Q: The target is a cytochrome oxidase subunit II copper A binding domain-containing protein from Acidobacteriota: MRTMCLPRLTLRTTVLFAALLWPIRLDFSAQAAASQPSKIKVDILAERFRFTPDQIRVRRGATVEFHLESDDTDHGFRIVGTDVDRIIPKRGRGAIDVAFTPEHAGRYTFECSKLCGAGHEFMHGELIVEE

The starting antibody Fv, numbered sequentially along each chain, is: VH: QVQLVQSGGGVVQPRRSLRLSCAASGFTVSRYYMHWVRQAPGKGLEWVAVIPNNGGNKYYADSVKGRFTVSRDNSKNTLYLQMNSLRAEDTSVYYCARSLYVVVFDNHRTHYFDTWGQGTLVTVSS VL: QPVLTQPPSASGSPGQRVTISCSGSSSNIGALFVNWYQQLPGTAPKLLIYSDSRRASGVPDRFSGSKSGTSASLAISGLQSEDEAVYYCAASDSSLPNSVVFGGGTKLTVL

Predicted complex (target, then binder):
Amino acid sequence: MRTMCLPRLTLRTTVLFAALLWPIRLDFSAQAAASQPSKIKVDILAERFRFTPDQIRVRRGATVEFHLESDDTDHGFRIVGTDVDRIIPKRGRGAIDVAFTPEHAGRYTFECSKLCGAGHEFMHGELIVEE
Amino acid sequence: QVQLVQSGGGVVQPRRSLRLSCAASGFTVSRYYMHWVRQAPGKGLEWVAVIPNNGGNKYYADSVKGRFTVSRDNSKNTLYLQMNSLRAEDTSVYYCARSLYVVVFDNHRTHYFDTWGQGTLVTVSS
Amino acid sequence: QPVLTQPPSASGSPGQRVTISCSGSSSNIGALFVNWYQQLPGTAPKLLIYSDSRRASGVPDRFSGSKSGTSASLAISGLQSEDEAVYYCAASDSSLPNSVVFGGGTKLTVL
């Protein structure tokens, strides 16, 4: 009268195995989906004559939220070939936030768009957008 | 002109403490990630610690975690490494380094050290 | 603990081309960037290459870096006697935030 194996083990094991396998498969799928972020925050410091960081790699369709500040003078922030063109206030005058969602894979140049001195034309960075 | 000048090394007995200094000129130390790297005699480079620019978490190598503390004094533009409970295996030349970095995808960073201090020797011996 | 593996030594004659390898994994070299440092005898390390292949300021163009998969390579063409040094590869690792992993170093001898 104590057949511990068949009804309780089968019911509990089937439910536990199905539940464990089901959540594990769903968890794997959810983990894969969660590895594709919808937005990315990037802090950029502008100074004569560099952006830090000057290279950023993202996936197509991710929204990049740039938080921009200067350690010296006013600078510009323009993403070439886009409508993004903003002024970064000089040190002590606050930061700006700029959002950009690239529609196409490829290499985007961002650059200083406000004259800031002799090295101004070398002040570039790259946003590398992968499929 | 960007420069890092180090001081505070020397010979110290085990279980004692020592503080290393790294004075920066030509840049504001609190605007950069700053690192400590060490090199035991005749050995390779070993990363030790990082202090982020403004407001971030510090990180340490497992070999020093709980014993070493990285800090900075913005009024002196100086980076510090406080080394407590020193051991013979902590004997090394210690370098401070300024870090730049690139961003990959979701906030992963690759740090690279564009400026290094001259190094300071710490010898832990009984 | 992530590991970057380099040959312990390399050699070449003046004018020749030498390559130094660095082997890692998908969590460092594969996913992130590789950097290279030169350490002359008795001196601090100096940045040579960052972001896999970009030369640091003042580094001659006979130094070049490359990466394929989880391996990276430093090439030195037109080898000169002042190139005798220890060369380290380095990378960050996605499992260790804001840390840096160094290779064991390759001692280059100019014959």

A: All structures and binding effects discussed here are computed, not measured.

Q: The first mutant combines VH Y112F and VL R54M. VH Y112 grazes target D54, while VL R54 forms salt bridges with target D54 and E126 and rests against Q55. What happens?

A: The pair is predicted to be deleterious, and no reliable binding pose emerges. Methionine cannot form those salt bridges, a plausible cost, though the two substitutions cannot be judged separately. The starting sequence remains the working design.

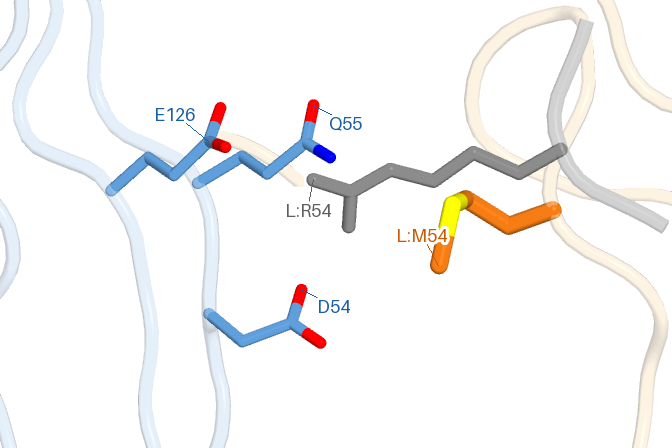
VL R54M is shown with target D54, Q55 and E126, with the old side chain gray, the new one orange and target residues blue. Each close-up shows one of several predicted models, with close polar atoms joined by dashes; some don't hold up in repeat predictions, and the text doesn't count them.

Q: What about VL Y50R with VL R54Y? VL Y50, a framework residue, only brushes target D54, and VL R54 has its salt bridges to target D54 and E126.

A: The prediction is strongly beneficial, and this becomes the working design. VL R50 takes over the salt bridge to target D54 and hydrogen bonds to Q55. VL Y54 lies against target Q55 and hydrogen bonds to it and E126, while VH N107 gains contact with target I40. Moving the positive charge may serve the acidic patch better, but the credit belongs to the pair.

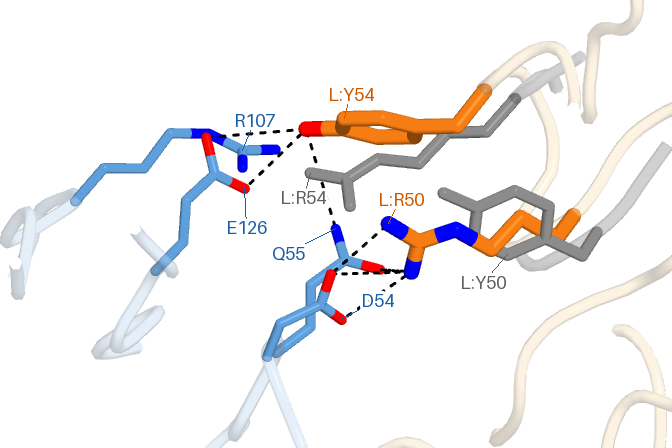
VL R54Y and Y50R are shown with target D54, Q55, R107 and E126.

Q: Next come VH L100T and VL R50H. VH L100 sits against target R50 and T52, and VL R50 binds target D54 and Q55.

A: Together they are predicted to be strongly deleterious, leaving no trustworthy pose, and are dropped. Histidine is shorter than arginine and mostly uncharged, and threonine offers less nonpolar surface than leucine. Either could be responsible.

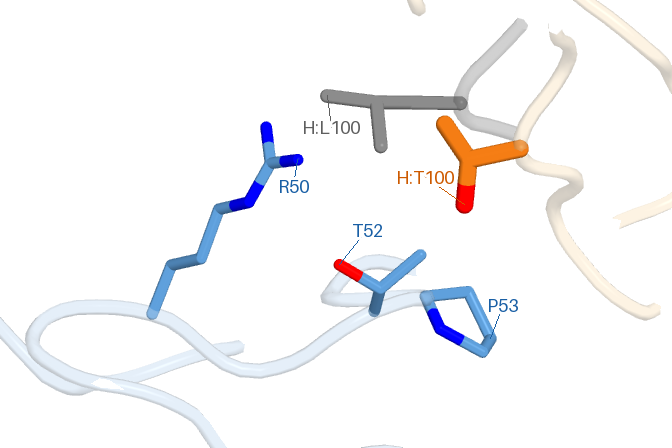
VH L100T is shown with target R50, T52 and P53.

Q: VH Y101, in CDR-H3, lies against target T52 and P53. How does Y101G fare?

A: It is predicted to be deleterious, so tyrosine stays. Glycine hardly reaches target P53, and VH V103 loses that contact too, although VH Y32 picks up target L45 and T52. Aromatic rings pack well on proline, which may be what is missed.

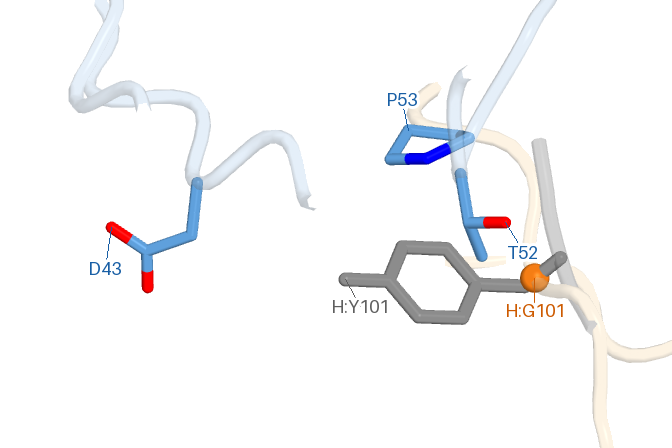
VH Y101G is shown with target D43, T52 and P53.

Q: And VL F33Q, where the phenylalanine rests on target R57?

A: This substitution is predicted to be beneficial and joins the working design. Glutamine still contacts target R57, and VL Y54 gains a hydrogen bond to target R107 and packing against E126. Some contacts disappear: VH V104 with target R57, VH N107 with target I40, and the hydrogen bond from VL R50 to target Q55. A polar side chain may suit these charged surroundings, but the contacts give no clear explanation.

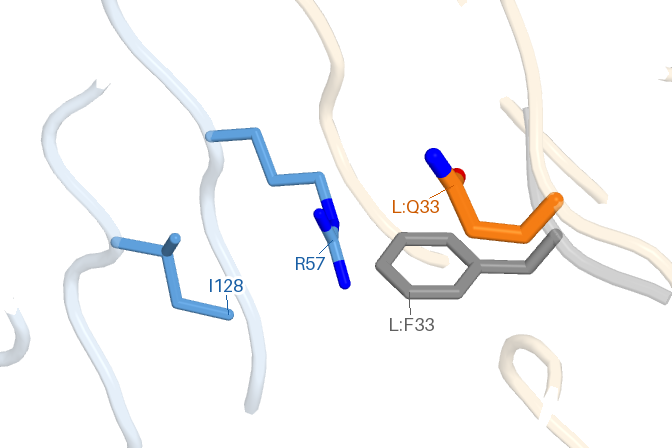
VL F33Q is shown with target R57 and I128.

Q: VH Y32 hydrogen bonds to target E47. What does Y32F do?

A: The predicted effect is neutral, and the working design keeps tyrosine. Phenylalanine loses the hydrogen bond and only skims target L45, E47 and T52, suggesting that the hydroxyl adds little.

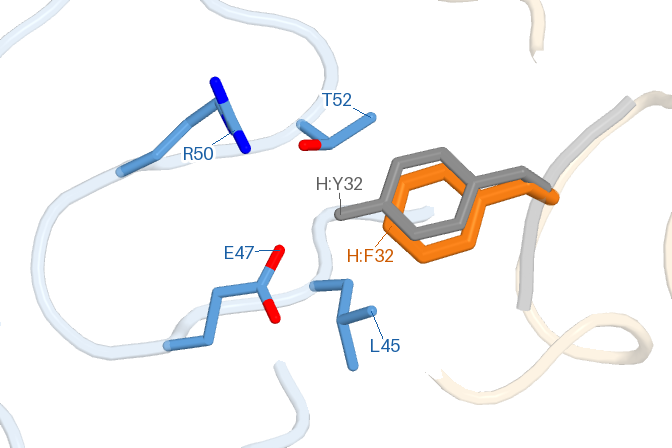
VH Y32F is shown with target L45, E47, R50 and T52.

Q: Another mutant pairs VH Y101L with VH N107I. The tyrosine contacts target P53, and the asparagine lightly touches target I40 and K41.

A: This combination is predicted to be strongly deleterious and is set aside. No dependable pose is available to inspect. Losing the ring at VH 101 would fit the glycine result, but N107I may also contribute.

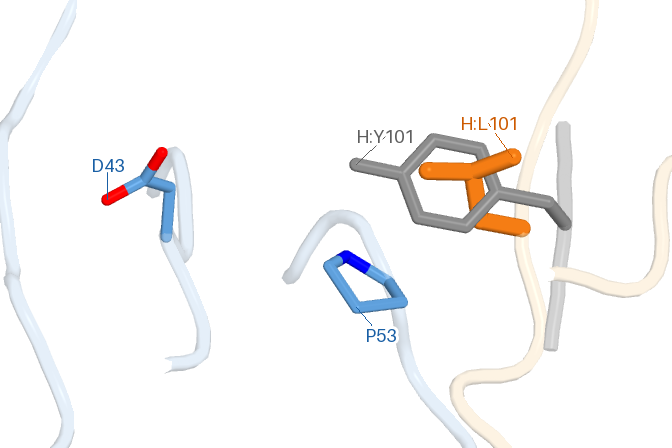
VH Y101L is shown with target D43 and P53.

Q: VL Y54 now hydrogen bonds to target R107 and E126 and packs against the latter. What about Y54K?

A: Lysine is predicted to be deleterious, so tyrosine is retained. It makes only glancing contact with target Q55 and E126, without a salt bridge. New contacts from VH Y101 to target T52 and VL Q33 to target Q55 do not compensate. Tyrosine's reach and hydrogen bonding seem more useful here than another positive charge, which nearby target R107 might repel.

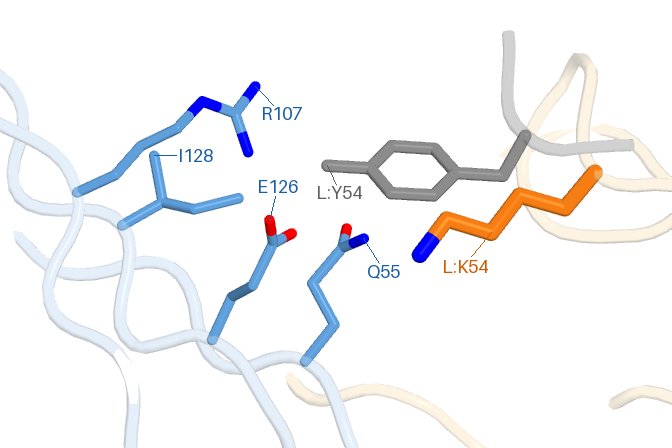
VL Y54K is shown with target Q55, R107, E126 and I128.

Q: VH D114 just reaches target R50. How does D114E compare?

A: It is predicted to be neutral and is not carried forward. The longer side chain does form a salt bridge with target R50, but the cost of shedding water and fixing flexible side chains may cancel the gain.

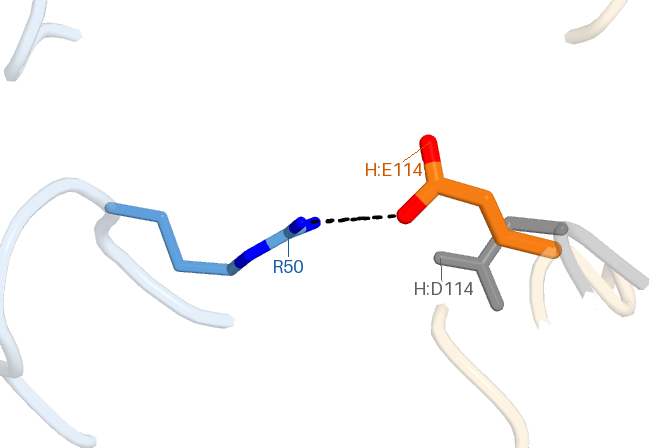
VH D114E is shown with target R50.

Q: What if VH Y32, with its hydrogen bond to target E47, is changed by Y32W?

A: The prediction is deleterious, and the working design stands. Tryptophan gives up that bond and leans on target T52, while VH D114 gains a salt bridge to target R50. Since phenylalanine loses the same bond without penalty, the larger ring is the likelier problem.

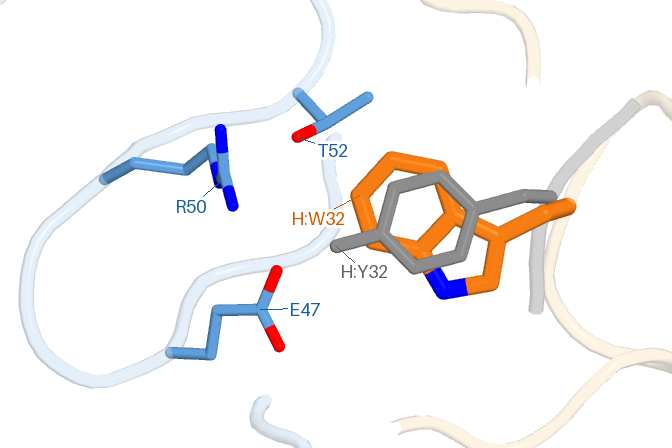
VH Y32W is shown with target E47, R50 and T52.

Q: Consider VH F105I with VL S51F. VH F105 contacts target R57, V58, R59 and E130 and shares a backbone hydrogen bond with R57. VL S51 grazes target Q55.

A: This mutant is predicted to be strongly deleterious, lacks a credible pose and is discarded. Isoleucine may not cover the surface that the ring spans, or the new phenylalanine may crowd target Q55.

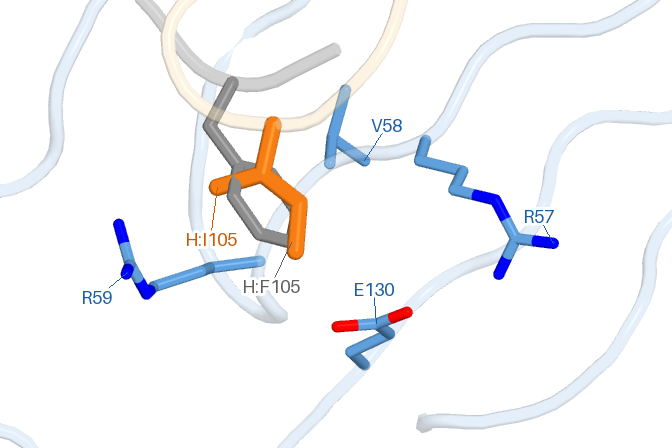
VH F105I is shown with target R57, V58, R59 and E130.

Q: How does VH Y101V do, replacing the tyrosine that rests on target P53?

A: Valine alone is predicted to be strongly deleterious, with no reliable pose, so tyrosine remains. Every replacement here removes the ring and fares worse, suggesting that hydrophobicity is not enough. Why valine costs more than glycine is unclear.

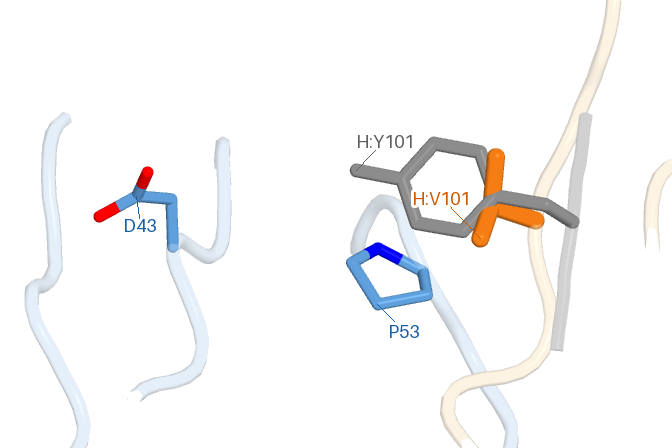
VH Y101V is shown with target D43 and P53.

Q: VH V104 makes only marginal contact with target R57. What about V104E?

A: Glutamate is predicted to be beneficial and enters the working design. It too only brushes target R57, forming no salt bridge. VH Y101 gains contact with target T52, and VH N107 packs against target I40 and hydrogen bonds to the K41 backbone. Meanwhile VH F105 loses its backbone bond to target R57, and VL Y54 loses its bond to target R107 and its packing on E126. Longer-range attraction to target R57 or a resettled loop could explain the gain.

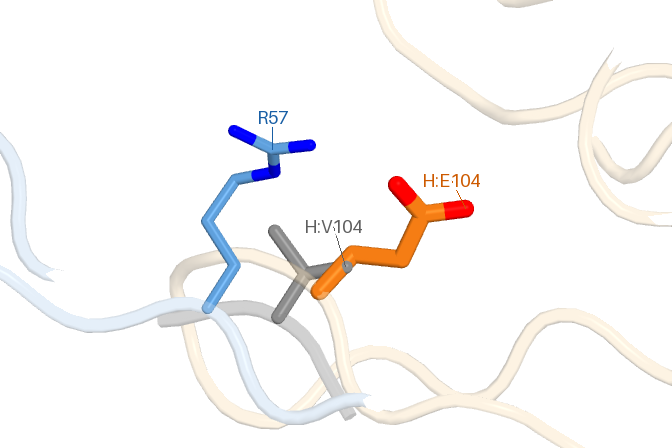
VH V104E is shown with target R57.

Q: And VH V102Y with VH V103Y? VH V102 contacts target Q55. VH V103 contacts target P53 and I56 and pairs its backbone with Q55 and R57.

A: The two are predicted to be deleterious together and are not kept. The tyrosines preserve those contacts, and VH Y103 adds target I40 and V42, while VL S51 gains a hydrogen bond to target Q55. However, VH N107 loses its hold on target I40 and K41. The added bulk may displace it, though neither substitution is tested alone.

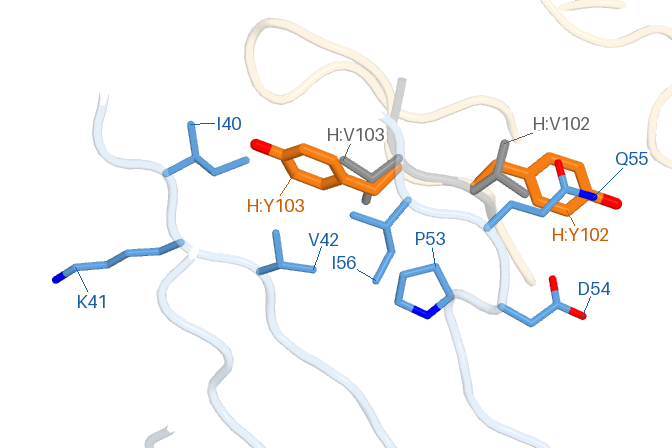
VH V102Y and V103Y are shown with target I40, K41, V42, P53, D54, Q55 and I56.

Q: Which design is best overall?

A: The one carrying VH V104E and VL F33Q, Y50R and R54Y. It is predicted to bind far better than the start, with a confidently modelled interface: VH: QVQLVQSGGGVVQPRRSLRLSCAASGFTVSRYYMHWVRQAPGKGLEWVAVIPNNGGNKYYADSVKGRFTVSRDNSKNTLYLQMNSLRAEDTSVYYCARSLYVVEFDNHRTHYFDTWGQGTLVTVSS VL: QPVLTQPPSASGSPGQRVTISCSGSSSNIGALQVNWYQQLPGTAPKLLIRSDSYRASGVPDRFSGSKSGTSASLAISGLQSEDEAVYYCAASDSSLPNSVVFGGGTKLTVL

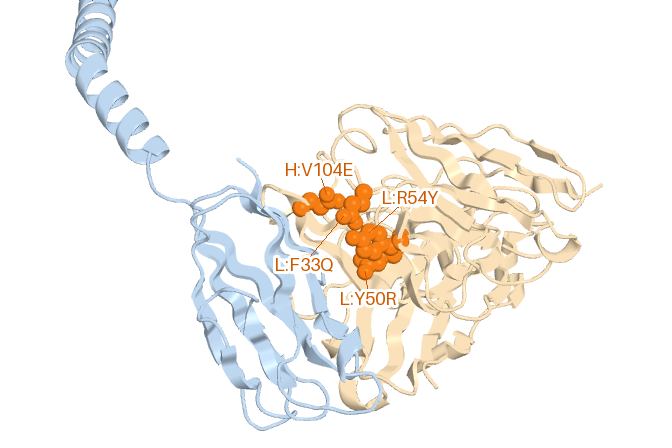
The final complex is shown with the target pale blue, the binder pale orange and side chains that differ from the start as orange spheres.

Q: What does this target want from a binder?

A: The predictions favor a CDR-H3 that pairs with the target strand at Q55 to R57 through the backbone of VH V103. They favor tyrosine at VH 101 over target T52 and P53. Paired substitutions more tentatively support keeping VH L100, the compact valines at VH 102 and 103, and the ring of VH F105 across target R57 to R59 and E130.

Around these, polar groups are favored: glutamate at VH 104 near target R57, glutamine at VL 33 bonding to target Q55, and the combination of arginine at VL 50 for target D54 with tyrosine at VL 54 for target E126. VH R31 also forms salt bridges with target E69 and D71, though it is never varied, and VH 32 accepts tyrosine or phenylalanine.

The predictions argue against removing the ring at VH 101, tryptophan at VH 32, lysine at VL 54 and enlarging VH 102 and 103 together. An added contact, even a salt bridge, does not by itself improve predicted binding.